Mutating a minibinder against a Mu-like prophage DNA circulation protein

Our target is the Mu-like prophage DNA circulation protein from Bradyrhizobium.

Its sequence is: MVGKLLASDSAITDSASFAAQMIDCLNEARAAGATWVTMARVRLQALSESPQSLSATVLVQMIVRLSLAQEARLVTDLEFKSRDDVDSVAKTMAAAFDAAAEIASDDLQAGAYMAIISLQASVTKYLTDTGRQLPRVVNYHVAQTLPALAMAQRFYADASRADDLRNENKVVHPAFMPRDGRMLAV

Our starting minibinder is: MDEEKSKADLEFRVAKMMFEAIMEVLKFILEEMDDDDGEEEKEEIEKKMKEVEKAFEKTLKKYRKKHKKK

Here is the predicted structure of the unmutated complex.
């Protein structure tokens, strides 16, 4: 279907209309509060497509590049609690940029390649600078199970951090923190 | 590092990458069009390219203004 559309006048017009619709959709999603995770899902969905023509391949590449650019912008909206969280996002972004740059290079799209590499450098610098200011995750051990509120007061002198501590250890029921777990280095 | 300058650099590079991605598609579409294609359809694609170029030029002006020395 897509291949036939791109081989005709109708297919060419439909491709331009689709591109415009995708740009508007991504911009509207960002304005409506789409997160870094949301844009990453858009990119991954586009990558899961099996295009049957050169035109469909080009459109998929556009969607991947547009969503990746928006991911890069949305990284600055993420709130990181630990250096480990920053490293996780940095690994995801590096893999995405490396893949996009390889495709642009293989297709001899010098302008796109340089733009991808340039943005990757900016994102990498931002994440590195951000991570340097954050504590690492470390392990804790306590002799008895305690509620998250008590543990947060003990470790951080701040019971209001109980939900952060619970979430870091993936605890559903906050009355019983595990005896061995994870916390932010103090 | 100057947080305002770093944010401006990031926004410019985002805009540049988006600009390049869109232009690659539009150039491909124009290259695949036959001479027999409707003049109106070709003009619509060229109009879209001009709109994208104009939008990027606005972003470039903002970026240059923020990096202008006193």
């Amino acid at each position: 279907m897509v291949g036939k559309l791109l081989a005709s006048d109708s297919a060419i017009t439909d491709s331009a209309s689709f591109a415009a619709q995708m740009i508007d959709c991504l911009n509207e999603a960002r304005a409506a509060g789409a997160t870094w995770v949301t844009m990453a899902r858009v990119r991954l969905q586009a990558l899961s497509e099996s295009p049957q023509s050169l035109s469909a391949t080009v459109l998929v590449q556009m969607i991947v590049r547009l969503s990746l650019a928006q991911e890069a912008r949305l990284v600055t909206d993420l709130e990181f609690k630990s250096r480990d969280d920053v490293d996780s996002v940095a690994k995801t972004m590096a893999a995405a940029f490396d893949a996009a740059a390889e495709i642009a290079s293989d297709d001899l799209q010098a302008g796109a390649y340089m733009a991808i590499i340039s943005l990757q450098a900016s994102v990498t610098k931002y994440l590195t600078d951000t991570g340097r200011q954050l504590p690492r995750v470390v392990n804790y051990h306590v002799a008895q199970t305690l509620p998250a509120l008590a543990m947060a007061q003990r470790f951080y002198a701040d019971a209001s951090r109980a939900d952060d501590l619970r979430n870091e250890n993936k605890v559903v029921h906050p009355a019983f923190m595990p005896r061995d777990g994870r916390m932010l280095a103090v | 590092m100057d947080e305002e300058k770093s944010k401006a650099d990031l926004e410019f590079r985002v805009a540049k990458m988006m600009f390049e991605a869109i232009m690659e598609v539009l150039k491909f579409i124009l290259e695949e069009m036959d001479d027999d294609d409707g003049e109106e359809e070709k003009e619509e694609i060229e109009k879209k390219m001009k709109e994208v170029e104009k939008a990027f030029e606005k972003t470039l002006k903002k970026y240059r203004k923020k990096h202008k020395k006193k």

All the structures and binding effects we will see are predicted by computer, not measured at the bench.

The first trial makes L10E+R13Q+E32M in the starting binder, our initial template. L10 lies loosely against target L119, S122 and V123, R13 hydrogen-bonds to target S118, and E32 has no stable partner. The variant ranks far lower. It has no reliably predicted placement, so we cannot read its contacts. One possibility is that a charge at position 10 suits that partly hydrophobic patch poorly.

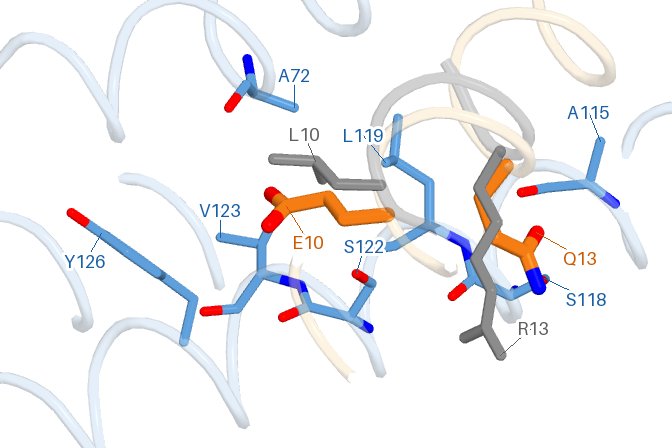
R13Q and L10E are laid onto the starting pose near target S118, L119, S122 and V123, with old side chains gray, new ones orange and target residues blue. Only one of the repeated predictions is pictured each time, with dashes for its possible hydrogen bonds; the discussion ignores those that don't recur across predictions.

Next comes E11D+M17L+D37G. E11 forms a salt bridge with target R73, M17 nestles among target residues including L68, F97 and I116, and D37 sits near the like-charged target D9. The combination is predicted to be deleterious. The shorter D11 hardly reaches R73, and L17 gains target A115 but loses L68 and F97. Either loss might outweigh removing the repulsion at position 37.

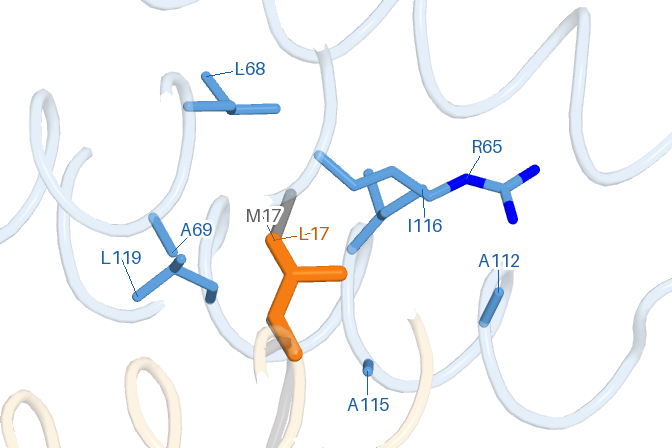
M17L is shown among target R65, L68, A69, I116 and L119.

Still on the starting template, we try R13M+I22V. R13 lies along target S118, L119 and S122, while I22 touches target I23 and L66. The predicted effect is neutral. M13 stays against S118 and L119 without hydrogen bonds, and V22 keeps only I23. Apparently the arginine's hydrogen bonds are dispensable.

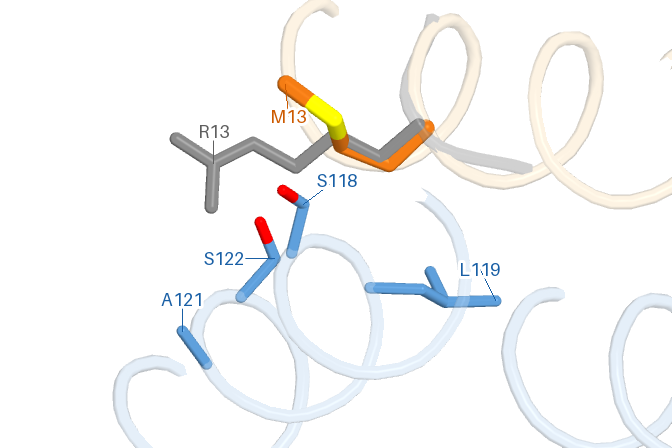
R13M appears beside target S118, L119 and S122.

Now consider K16Y+M18T+E20Y. K16 grazes target A115, M18 rests on target L66 and A69, and E20 covers target G111, A112 and A115. This design ranks lower. Y16 settles onto A115, but Y20 leaves it, and T18 loses A69. Threonine is short and a poor helix former, which may contribute, as may the bulk of the tyrosines.

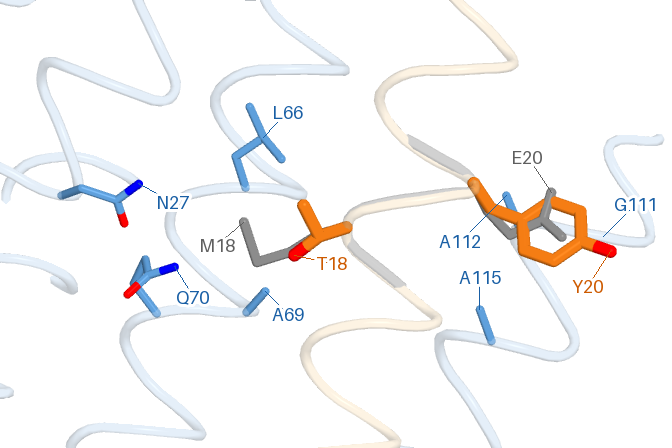
E20Y and M18T are drawn with target G111, A112, L66 and A69.

A15K+K48Q changes a residue in each of the binder's two helices, neither in steady contact with the target. The pair is predicted to be beneficial, and it becomes the template. Q48 now meets target A16 and hydrogen-bonds to its backbone, while K15 only brushes target R73. The amide plausibly gives the second helix a foothold, although we cannot separate the two mutations.

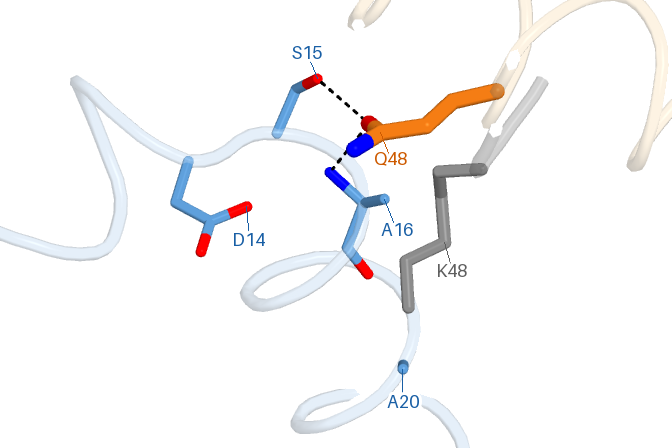
K48Q is shown near target S15, A16 and A20.

On that template we make S6I+R13N. S6 has no regular partner, and R13 contacts target S118 and L119, hydrogen-bonding to the serine. The result ranks higher, so both mutations carry forward. I6 lies against target K125, Y126 and D129, while N13 keeps the old packing and hydrogen-bonds to target S122 instead. Added nonpolar contact near the start of the helix is a likely benefit, and the compact amide may help too.

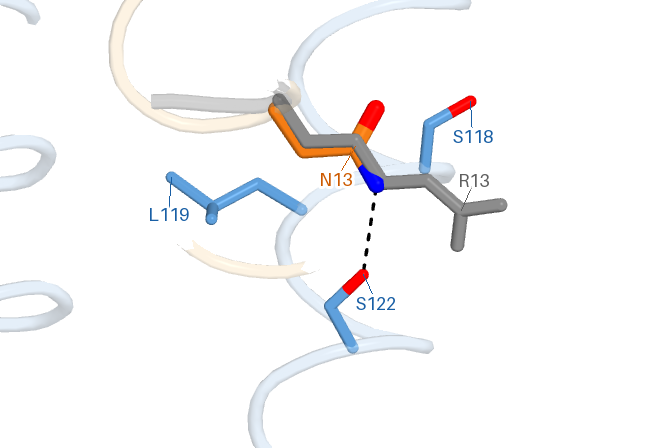
R13N faces target S118, L119 and S122.

What about I6Q+E20V? I6 has those contacts with target K125, Y126 and D129, and E20 still covers target G111, A112 and A115. Together the mutations are predicted to be deleterious. Q6 hydrogen-bonds to D129 but loses Y126, and V20 loses G111. Perhaps an exposed hydrogen bond is a poor exchange for packing against an aromatic ring, though valine may also cost the helix some stability.

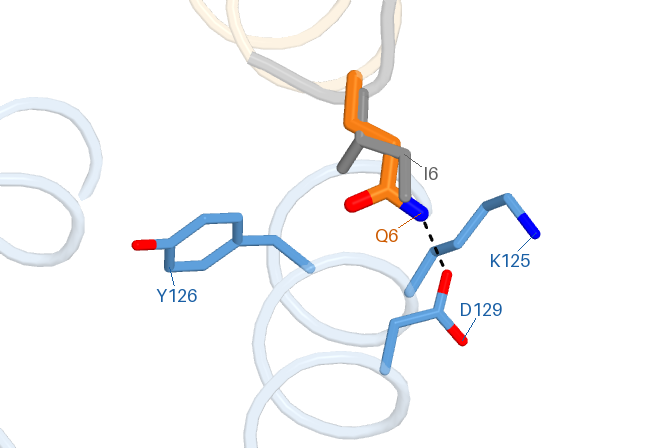
I6Q is seen with target K125, Y126 and D129.

In E3R+F28K, we replace a glutamate that skims target Y126 and a phenylalanine lying across target L54, S55 and V58. The ranking hardly moves, and the template stays. R3 gains a salt bridge to target D129 and hydrogen bonds to target Y126 and T130, whereas K28 retains only V58. A gain may cancel a loss, or neither position may matter much.

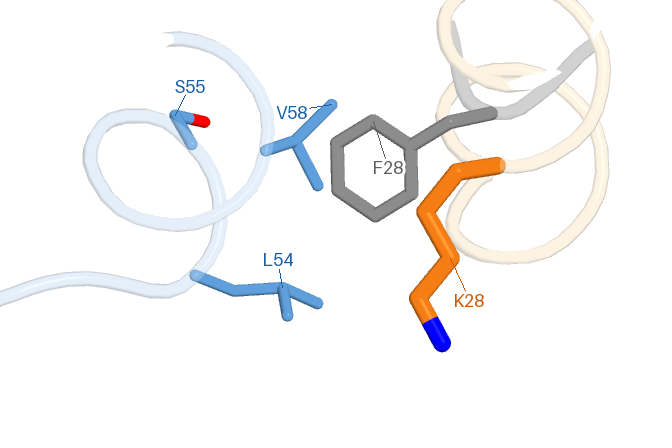
F28K is shown against target L54, S55 and V58.

We turn to M18W+I29L+V52H. In this template M18 touches only target L66, I29 meets target S15 and A16, and V52 makes no lasting contact. This set ranks higher and becomes our template. W18 spreads across target I23, L26, N27, L66 and Q70, L29 adds target I12, and H52 just reaches I23. The broad indole ring seems well suited to that mix of aliphatic and amide side chains, but the credit belongs to the set.

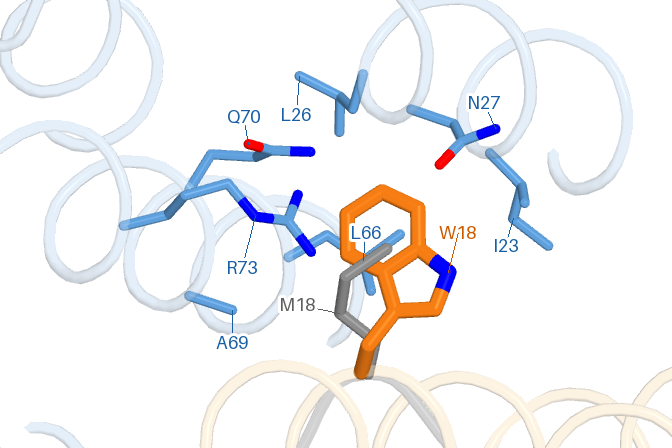
M18W is surrounded by target I23, L26, N27, L66 and Q70.

Then we have E3H+A21S+E41A. E3 is at the fringe of target Y126, A21 sits against target R65, and E41 leans on target T13. These mutations are predicted to be neutral, and we leave them behind. S21 and A41 preserve the old contacts. H3 engages Y126 and hydrogen-bonds to target D129, with no evident net benefit.

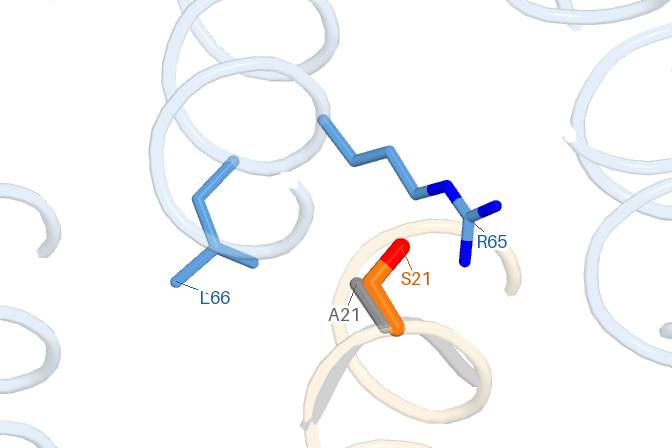
A21S is drawn next to target R65 and L66.

E11D+A21S pairs two mutations we have met, altering the salt-bridge partner of target R73 and the alanine against target R65. The variant ranks about level with the template. S21 keeps its contact, and D11 loses the salt bridge. That bridge therefore looks expendable here, which shifts suspicion for the second trial toward M17L or D37G.

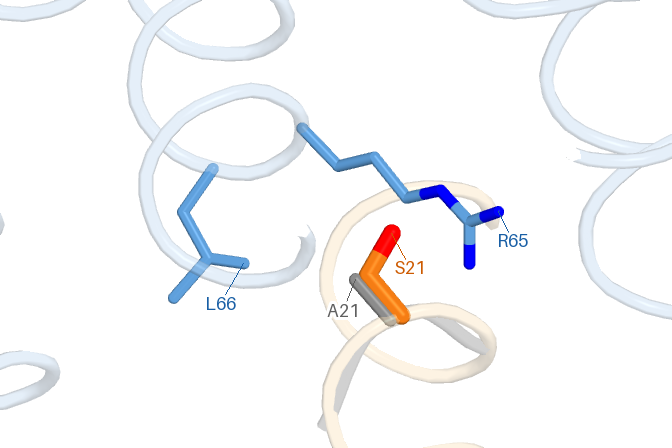
Target R65 and L66 are shown with the binder's A21S.

Take N13E+I22P. N13 hydrogen-bonds to target S122, and I22 lies against target I23 and L66. The predicted effect is deleterious. E13 loses the hydrogen bond, P22 exchanges I23 for target A19, and contacts shift elsewhere along the first helix. Proline lacks the backbone NH that a helix uses, so distortion is a reasonable suspect, although the glutamate may contribute.

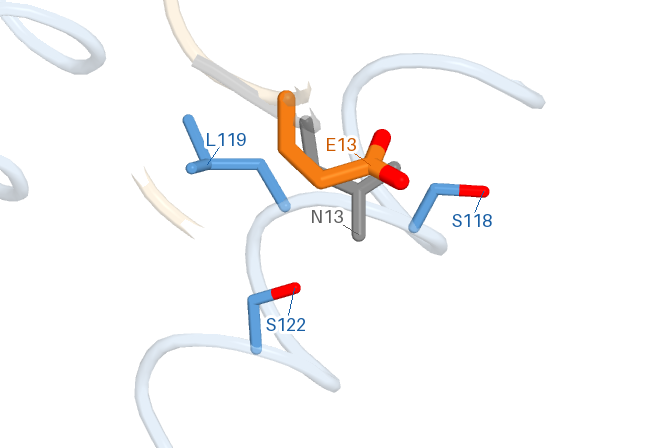
N13E is pictured with target S118, L119 and S122.

Our next trial is L10S+K16L. By now L10 is seated among target T76, S122, V123 and Y126, and K16 rests on target A115. This variant ranks far lower. L16 maintains its contact, but S10 only grazes the surface, and binder I6 and K7 each lose some packing. Both large drops so far involve a polar replacement for L10, suggesting that this leucine is a hydrophobic anchor.

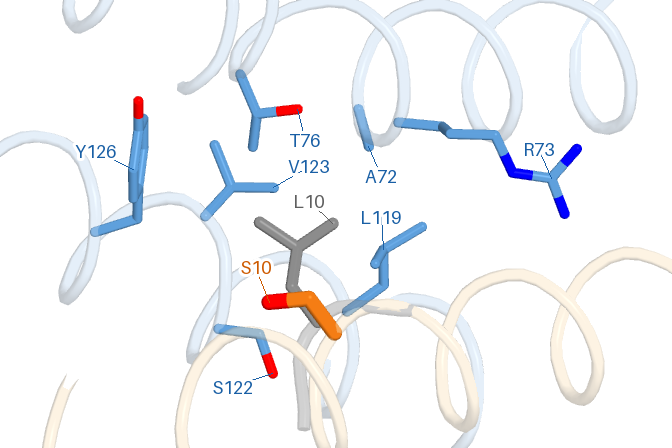
L10S is shown amid target T76, L119, S122, V123 and Y126.

With W18E+A21S+I22A, we change the tryptophan spanning target I23, L26, N27, L66 and Q70, the alanine on target R65, and the isoleucine on target I23 and L66. The combination is predicted to be neutral, so the template stands. E18 keeps I23 and L66, hydrogen-bonds to N27 and Q70, and forms a salt bridge with target R73. S21 holds its place, while A22 makes only faint contact. Well-matched polar interactions may be compensating for the lost bulk.

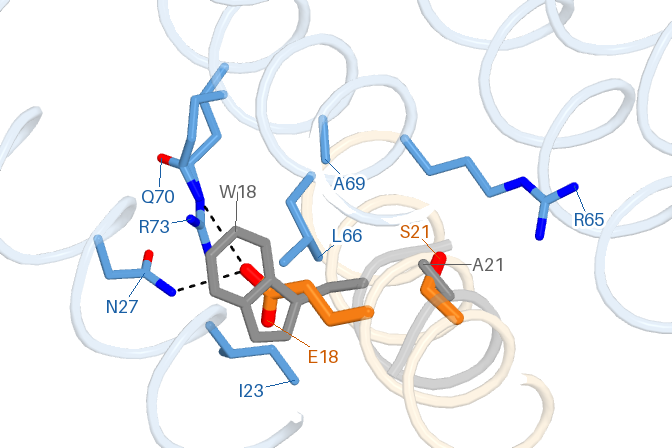
W18E and A21S appear with target N27, R65, L66, Q70 and R73.

Now for I6M+N13D, where I6 touches target K125, Y126 and D129, and N13 touches target S118 and L119 while hydrogen-bonding to target S122. The rank is essentially unchanged. Both replacements reproduce those contacts, probably because methionine is also hydrophobic and aspartate has much the same reach as asparagine.

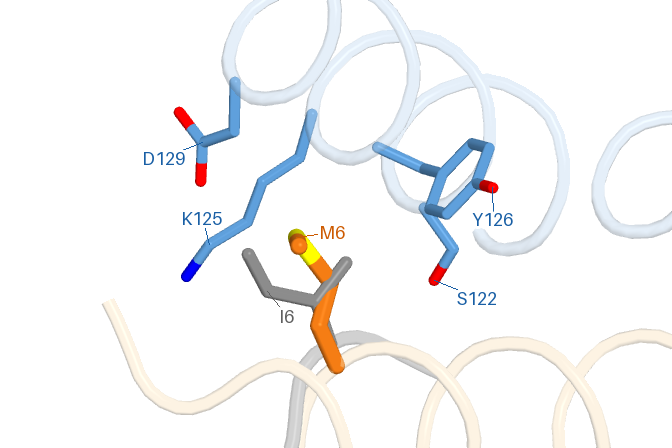
I6M lies beside target K125, Y126 and D129.

From the same template comes E11D+F28Q+E32D. E11 pairs with target R73, F28 covers target L54, S55 and V58, and E32 scarcely reaches target I12. The prediction is neutral. The salt bridge goes and Q28 keeps only V58, but D32 picks up L54 and binder L29 picks up S55. Neighbors may thus cover for the missing ring.

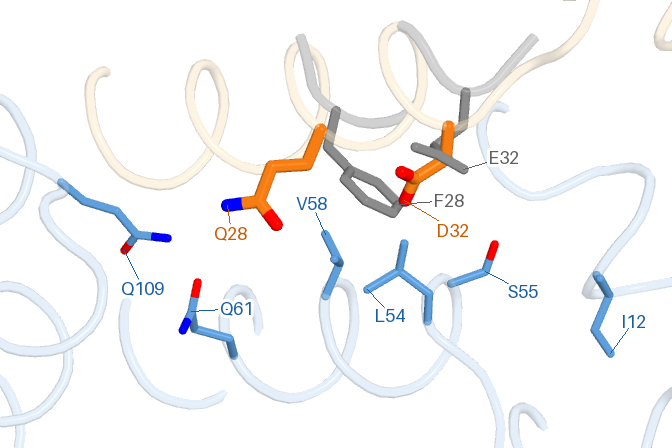
F28Q and E32D are drawn near target I12, L54, S55 and V58.

In E3M+V25L, the glutamate sits at the edge of target Y126 and the valine rests on target V58 and M62. This design ranks alongside the template. M3 contacts target Y126 and D129, and L25 adds target L59. The contacts do not explain why this extra packing brings no gain.

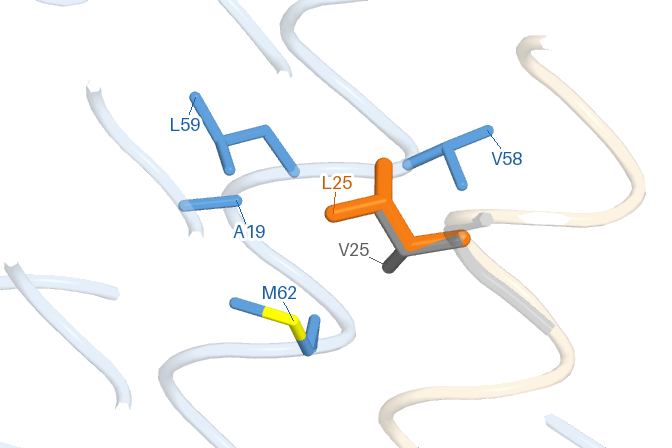
V25L is shown with target V58, L59 and M62.

Our best design overall therefore carries S6I+R13N+A15K+M18W+I29L+K48Q+V52H. It ranks far higher than the starting binder, and its interface is predicted with confidence.

Its sequence is: MDEEKIKADLEFNVKKMWFEAIMEVLKFLLEEMDDDDGEEEKEEIEKQMKEHEKAFEKTLKKYRKKHKKK

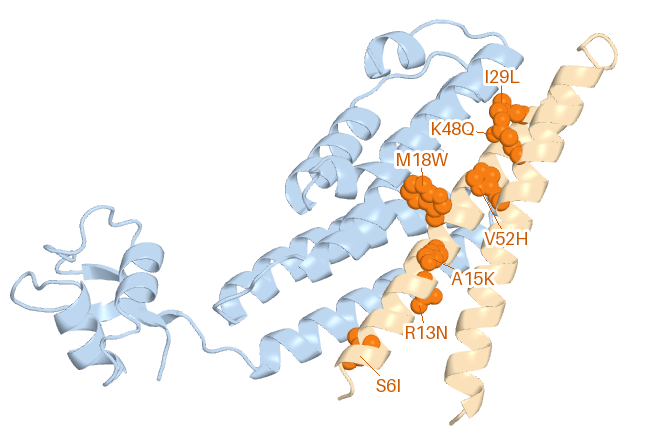
The whole final complex has the target in pale blue, the binder in pale orange, and side chains that differ from the start as orange spheres.

So what does this target want? The predictions favor a binder helix with a largely hydrophobic face. Leucine at position 10, against target V123 and Y126, has the strongest support, though every mutation was tested in company. Beside it, they favor isoleucine or methionine at 6. Binder V14, M17, V25 and L29 continue that face, with leucine also accepted at 25. At 18, they favor a side chain that reaches target N27 and Q70, whether tryptophan by packing or glutamate by hydrogen bonding. Asparagine or aspartate at 13 suits target S122, and glutamine at 48 may help, although its backbone hydrogen bond does not persist in the final model.

The predictions leave latitude at binder positions 3, 11 and 28, and accept alanine or serine at 21 and smaller nonpolar residues at 22. Above all, they argue against a polar residue at 10. More tentatively, they disfavor proline at 22, glutamine at 6, leucine at 17, threonine at 18, and tyrosine or valine in place of the binder's E20.